User: The target is an HTH hxlR-type domain-containing protein from Streptomycetaceae.

Target sequence: MEVISGKWKVLVLWALRDQARRFGDLRRQVPGVSEKVLIQQLRELEADGIVLRETYDEAPLRVEYSLTEDGLALELALRPLGAWGRGRLPVQASDAS

Starting binder: SRRERARKLFEAAQEIFRDFVAELERALREGEDESEEELERAIDSLFNRYLERALRAFRRVKREEAA

Predicted complex (target, then binder):
């Protein structure tokens, strides 16, 4: 029973706002999220065309997540709501600067 | 176009955020007798509902532009 919380999606959008990230990096930017929940959130965001998952043919295989153009527009449009939601969740691990 | 899609999304998001703030203010006013935990849960639920509205608007705008 996964309670799909929009607050996780808001943190993901924020973490991807300015750079692509591997899964581990992204998880560090969304403190408190479980691996299972983050995977599900990314799948939903990918299905909606908000997040792009890119696979680079390297050894080991490198997978990165980023915002599509539509995803970036969504993040910008929802920034007031997102900021409110981020204030209710654990502070992101990255420095606030 | 990309510009038109962004504008429509921005307009929908502004309306959605305004409605969210109005409902939040009502919940805080009417929930003065609730426990802090009950109020937080209600506010989280409200936030999730309005985010889902935004996602639906995003999907609709994207669908219309793809046509």
């Amino acid at each position: 029973m996964e309670v799909i919380s929009g607050k996780w999606k808001v943190l993901v959008l924020w973490a991807l706002r300015d750079q692509a990230r591997r899964f581990g990096d992204l998880r560090r930017q969304v403190p408190g999220v479980s691996e299972k929940v983050l995977i599900q959130q990314l799948r939903e965001l990918e299905a909606d065309g908000i997040v792009l998952r890119e696979t680079y043919d390297e050894a080991p295989l490198r997978v990165e997540y980023s915002l599509t153009e539509d995803g970036l527009a969504l993040e910008l449009a929802l920034r007031p709501l997102g900021a409110w939601g981020r204030g209710r969740l654990p502070v992101q691990a990255s420095d606030a600067s | 176009s990309r510009r038109e899609r962004a504008r429509k999304l921005f307009e929908a998001a502004q309306e959605i955020f305004r409605d969210f703030v109005a409902e939040l203010e009502r919940a805080l006013r009417e929930g003065e007798d609730e426990s802090e935990e009950e109020l937080e849960r209600a506010i989280d639920s409200l936030f999730n509902r309005y985010l889902e509205r935004a996602l639906r608007a995003f999907r609709r705008v994207k669908r219309e532009e793809a046509a």

All structures and effects on binding here are computed predictions, not measurements.

What does R2K+F47S+K62R do to the binder?

Expert: R2 forms a salt bridge with target E69, F47 nestles among target K7, V10, L81, W84 and G85, and K62 grazes target D48, G49 and D70. The mutant is a large predicted loss. No reliable complex emerges, probably because serine cannot fill the ring's space, though the changes are not separated.

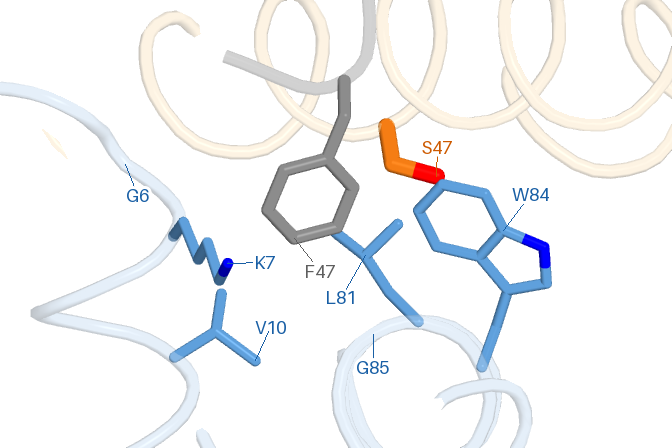
F47S near target V10, L81 and W84, with the old side chain gray, the new one orange and target residues blue. These views use one predicted model apiece and draw its polar contacts as dashes; the discussion ignores those that don't recur across predictions.

User: What about F17I+N48S+F58L?

Expert: F17 rests on target P80 and L81, N48 hydrogen-bonds to target G6's backbone, and F58 covers target I50, D70 and L74. Predicted affinity is far lower. The binder has no convincing placement, perhaps from losing two rings and an amide together.

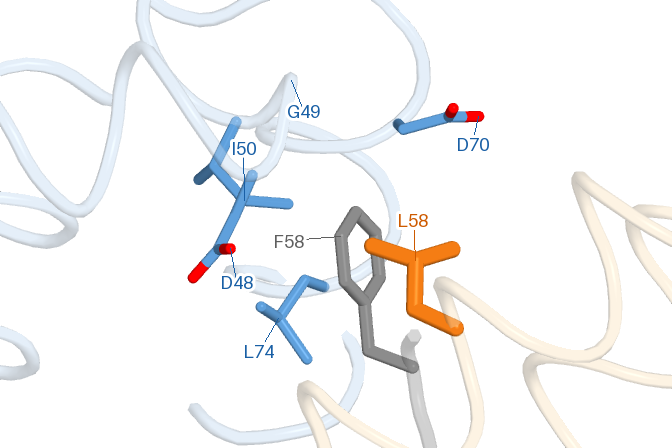
F58L beside target I50, D70 and L74.

User: And A13G?

Expert: A13 lies against target A77. This mutant is superior by the score and becomes the baseline. G13 only brushes A77; removing the methyl may let the first helix settle better, but the contacts do not establish why.

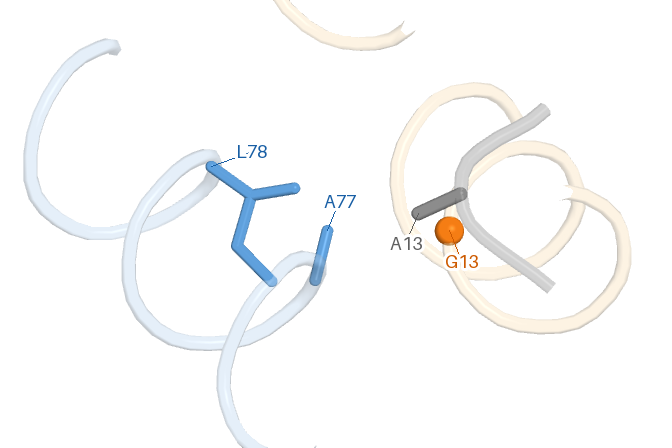
A13G beside target A77 and L78.

User: How does R2L+Y50F+F58Y fare?

Expert: R2 pairs with target E69, Y50 skims target L81, and F58 meets target I50, D70 and L74. By the model, this mutant is far less likely to bind. Its placement is uncertain; the missing charge or a hydroxyl in a partly hydrophobic site could be responsible.

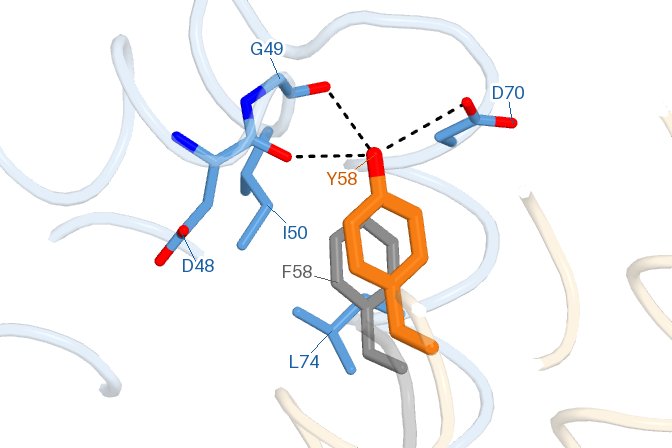
F58Y near target I50, D70 and L74.

User: What happens with L51S?

Expert: L51, in the second helix, contacts target G6, V10 and L78. The change is a large predicted gain and joins the baseline. S51 retains G6 and V10, while binder D44, F47 and N48 gain packing against target K7, L11 and S5, respectively, although D44 loses its salt bridge to target R88. A smaller side chain may let this helix sit closer.

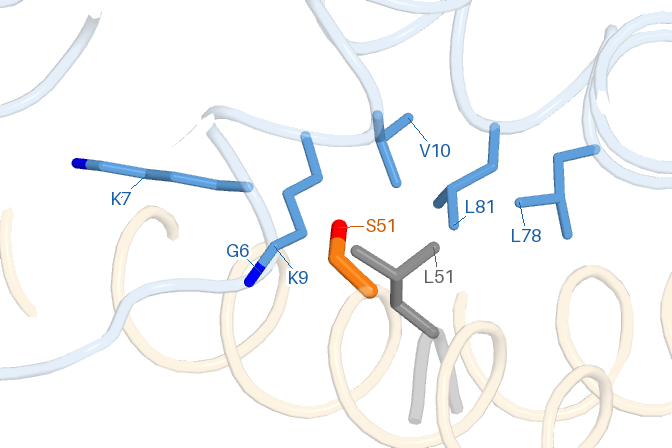
L51S among target G6, V10 and L78.

User: And E40D?

Expert: E40 only grazes target R88 in this baseline. Predicted affinity is about the same, so E40 stays. Aspartate keeps both the charge and the faint contact, which may explain the tolerance.

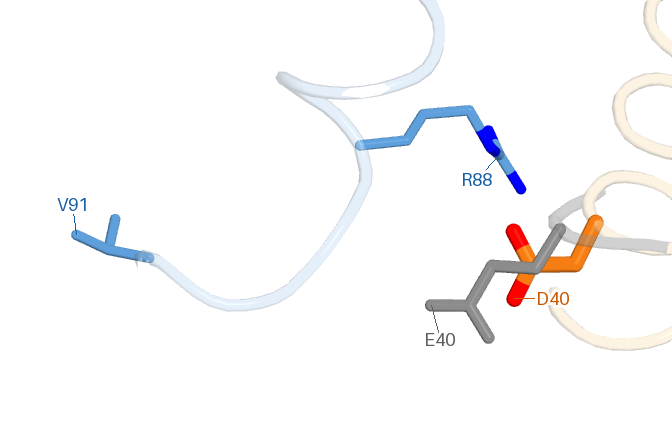
E40D near target R88 and V91.

User: What does F17V do?

Expert: F17 extends from the first helix onto target P80 and L81. The change is expected to reduce affinity sharply. V17 touches target L78 and P80 but misses L81, and binder L9 loses target A73. Valine seems too short to replace the ring.

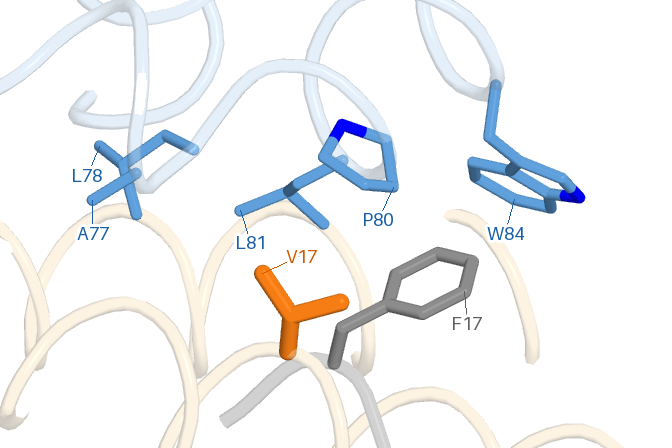
F17V beside target L78, P80 and L81.

User: How about I43Y+S51N+K62H?

Expert: I43 leans on target W84 and R88, S51 meets target G6 and V10, and K62 hydrogen-bonds to target D48's backbone. The mutant is far inferior by the score. Y43 keeps only W84, N51 adds target K7 and a hydrogen bond to V10's backbone, and H62 switches to target D70. Binder D44 and N48 lose target K7 and S5, respectively, suggesting that added bulk displaces the helix.

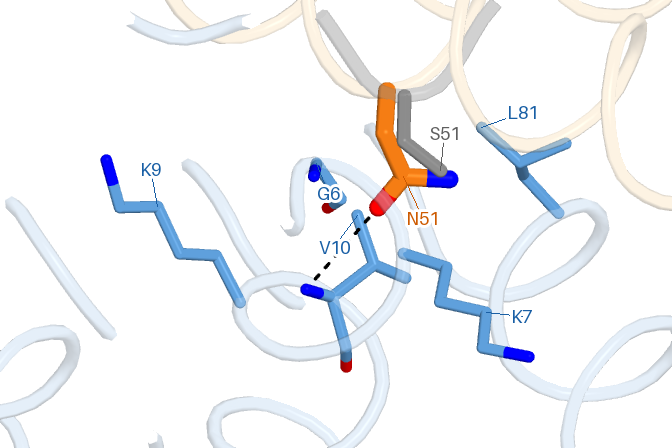
S51N near target G6, K7 and V10.

User: And F10L?

Expert: F10 has only a glancing contact with target A77. The score is essentially level, and the baseline stands. L10 lies against target L76 and A77, so an aromatic ring appears unnecessary here.

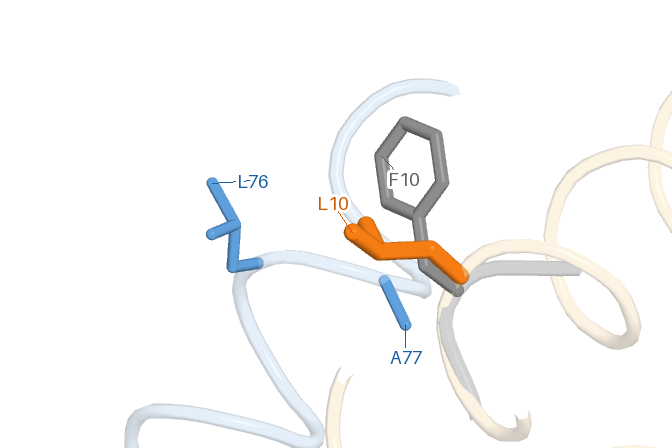
F10L beside target L76 and A77.

User: What comes of S51V+E52R+K62R?

Expert: S51 touches target G6 and V10, while E52 and K62 hydrogen-bond to the target backbone at G6 and D48, respectively. A large predicted loss follows, with no dependable binding arrangement. Branched valine might crowd the interface, but either arginine could contribute.

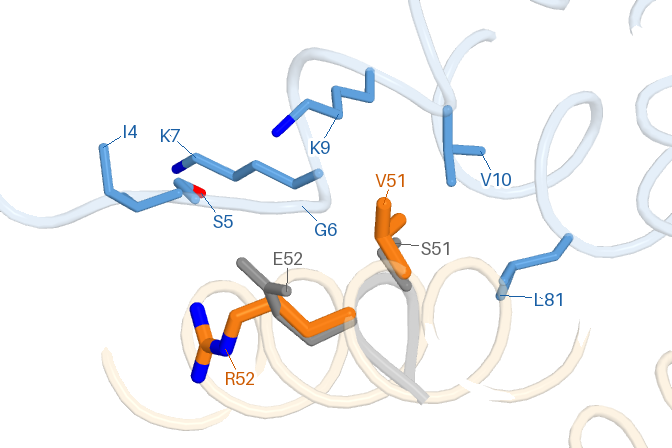
S51V+E52R laid onto the earlier design's pose, near target G6, K7 and V10.

User: What about R2K alone?

Expert: R2 forms a salt bridge with target E69. Predicted affinity hardly moves, so R2 remains. Lysine preserves the bridge and rests against E69, and binder D44 regains its bridge to target R88. Either positive side chain seems adequate.

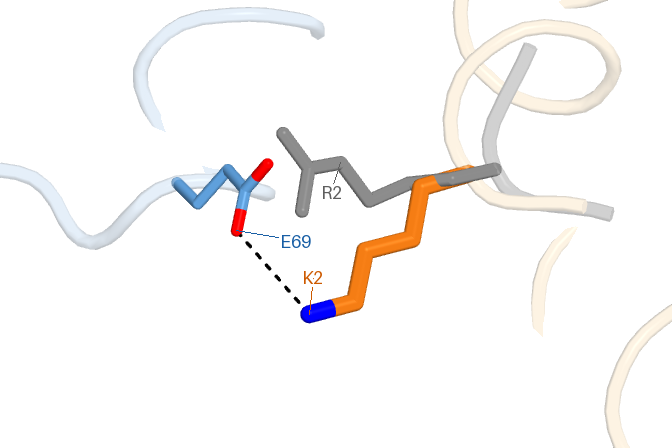
R2K beside target E69.

User: And E40L+D44W+S51Q?

Expert: E40 brushes target R88, D44 pairs with target K7, and S51 sits against target G6 and V10. The model makes this mutant much less likely to bind. L40 stays peripheral, W44 spreads over target I4, K7, W84, G85, R88 and L89, and Q51 hydrogen-bonds to the G6 and V10 backbones. However, binder F47 loses target L11, and binder N48 loses target S5 and G6. The new contacts apparently cannot offset disturbed neighbors and a missing salt bridge.

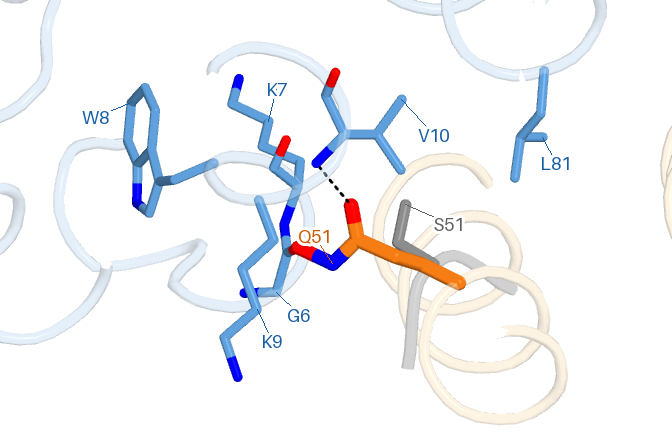
S51Q among target G6, K7 and V10.

User: How does E40Y+Y50L+E52S compare?

Expert: E40 and Y50 lightly touch target R88 and L81, respectively, and E52 hydrogen-bonds to target G6's backbone. Predicted affinity is much lower. The model cannot place the binder reliably, and these modest contacts do not identify the cause.

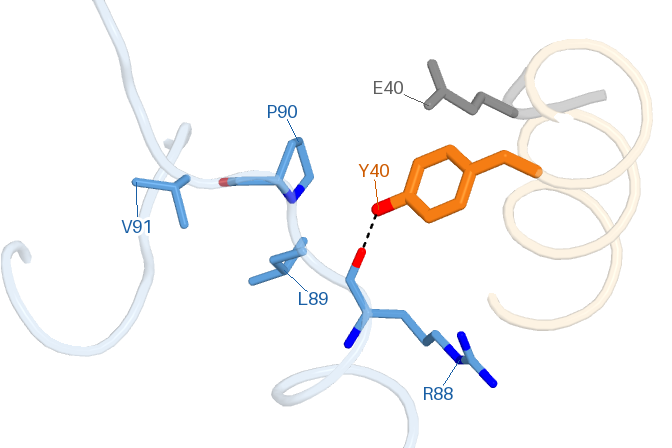
E40Y near target R88, L89, P90 and V91.

User: What does F47Q do?

Expert: F47 is surrounded by target K7, V10, L11, L81, W84 and G85. This change is expected to reduce affinity greatly. No credible complex remains, probably because polar, flexible glutamine poorly fills a largely hydrophobic pocket.

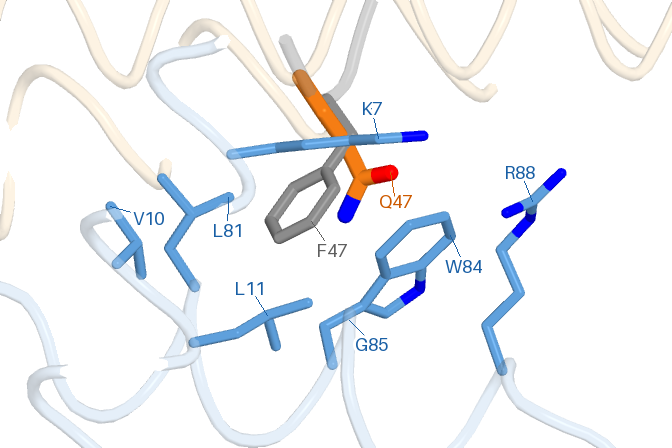
F47Q among target V10, L11, L81 and W84.

User: And L55F?

Expert: L55 rests against target K9. The mutant is about equal by the score and is not kept. F55 additionally reaches target V10, L13, L45, I50 and L74, while binder R2 and R59 gain packing with target E69 and D48, respectively. The contacts do not explain why this brings no benefit.

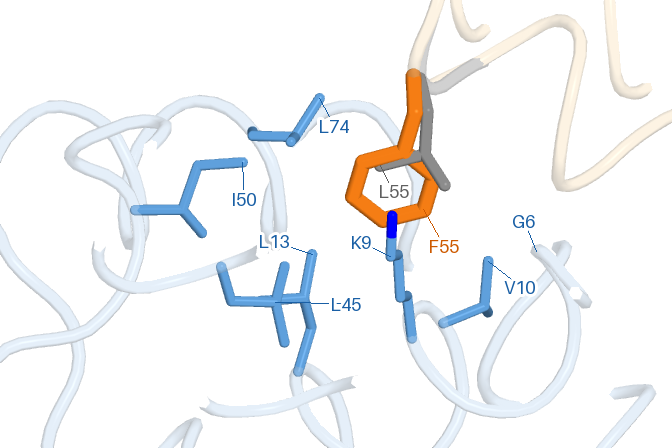
L55F near target K9, V10, L13, L45, I50 and L74.

User: What about F47Y?

Expert: F47 occupies the pocket lined by target K7, V10, L11, L81, W84 and G85. Binding is about as likely by the model, so phenylalanine stays. Y47 gives up V10 and L11 but hydrogen-bonds to L81's backbone. Alongside the serine and glutamine mutants, this suggests the aromatic ring is what matters.

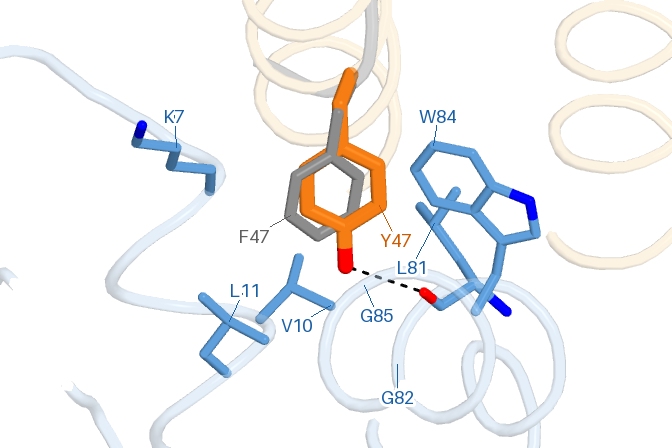
F47Y among target K7, L81, W84 and G85.

User: How does E23A+E52Q+A54G fare?

Expert: E23 has no consistent target partner, E52 hydrogen-bonds to target G6's backbone, and A54 touches target L78. Predicted affinity is higher, making this the baseline. A23 still lacks a partner, Q52 skims target V3, S5 and G6, and G54 grazes target L74 and L78. Binder F10 now rests on target L76. Less bulk or less negative charge may help, but no single change can be credited.

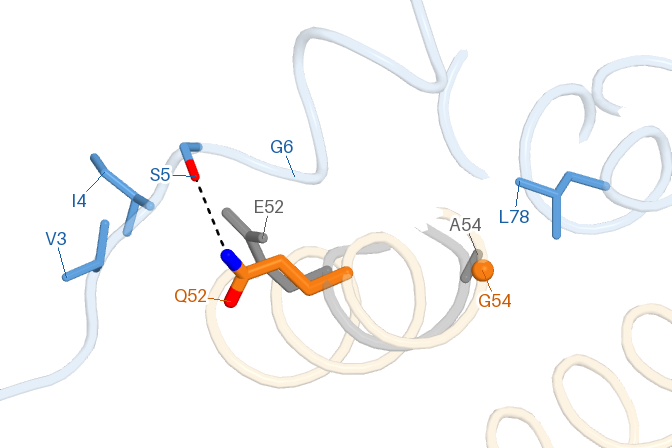
E52Q+A54G near target V3, S5, G6 and L78.

User: Which design is best overall?

Expert: The one carrying A13G+E23A+L51S+E52Q+A54G, which is far superior to the start by the score and has a confidently predicted interface.

Final binder: SRRERARKLFEAGQEIFRDFVAALERALREGEDESEEELERAIDSLFNRYSQRGLRAFRRVKREEAA

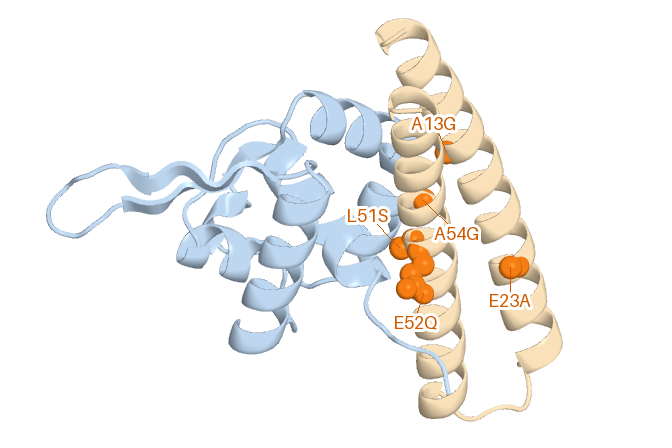
The whole final complex, with the target pale blue, the binder pale orange and side chains that differ from the start as orange spheres.

User: What does this target want from a binder?

Expert: The predictions favor aromatic anchors: phenylalanine or tyrosine at binder position 47, against target L81 and W84, and phenylalanine at 17, against target P80 and L81. Binder F20, L24 and I43 extend that hydrophobic patch. Binder F58 covers target I50 and L74, although no mutant isolates its contribution.

They also favor small side chains where the helices approach the target, especially serine at 51 and also glycine at 13. Glycine at 54 has support only in combination. Around this core, the best model pairs binder R2 with target E69, R5 and K62 with target D70, R59 with target D48, D44 with target K7 and E40 with target R88, while N48 hydrogen-bonds to the target backbone.

The predictions argue against replacing the rings at 17 and 47 with small or nonaromatic polar residues. Enlarging S51 also looks unfavorable, though the evidence beyond leucine comes from combined changes. Bulk added merely for more contacts brings no predicted gain here.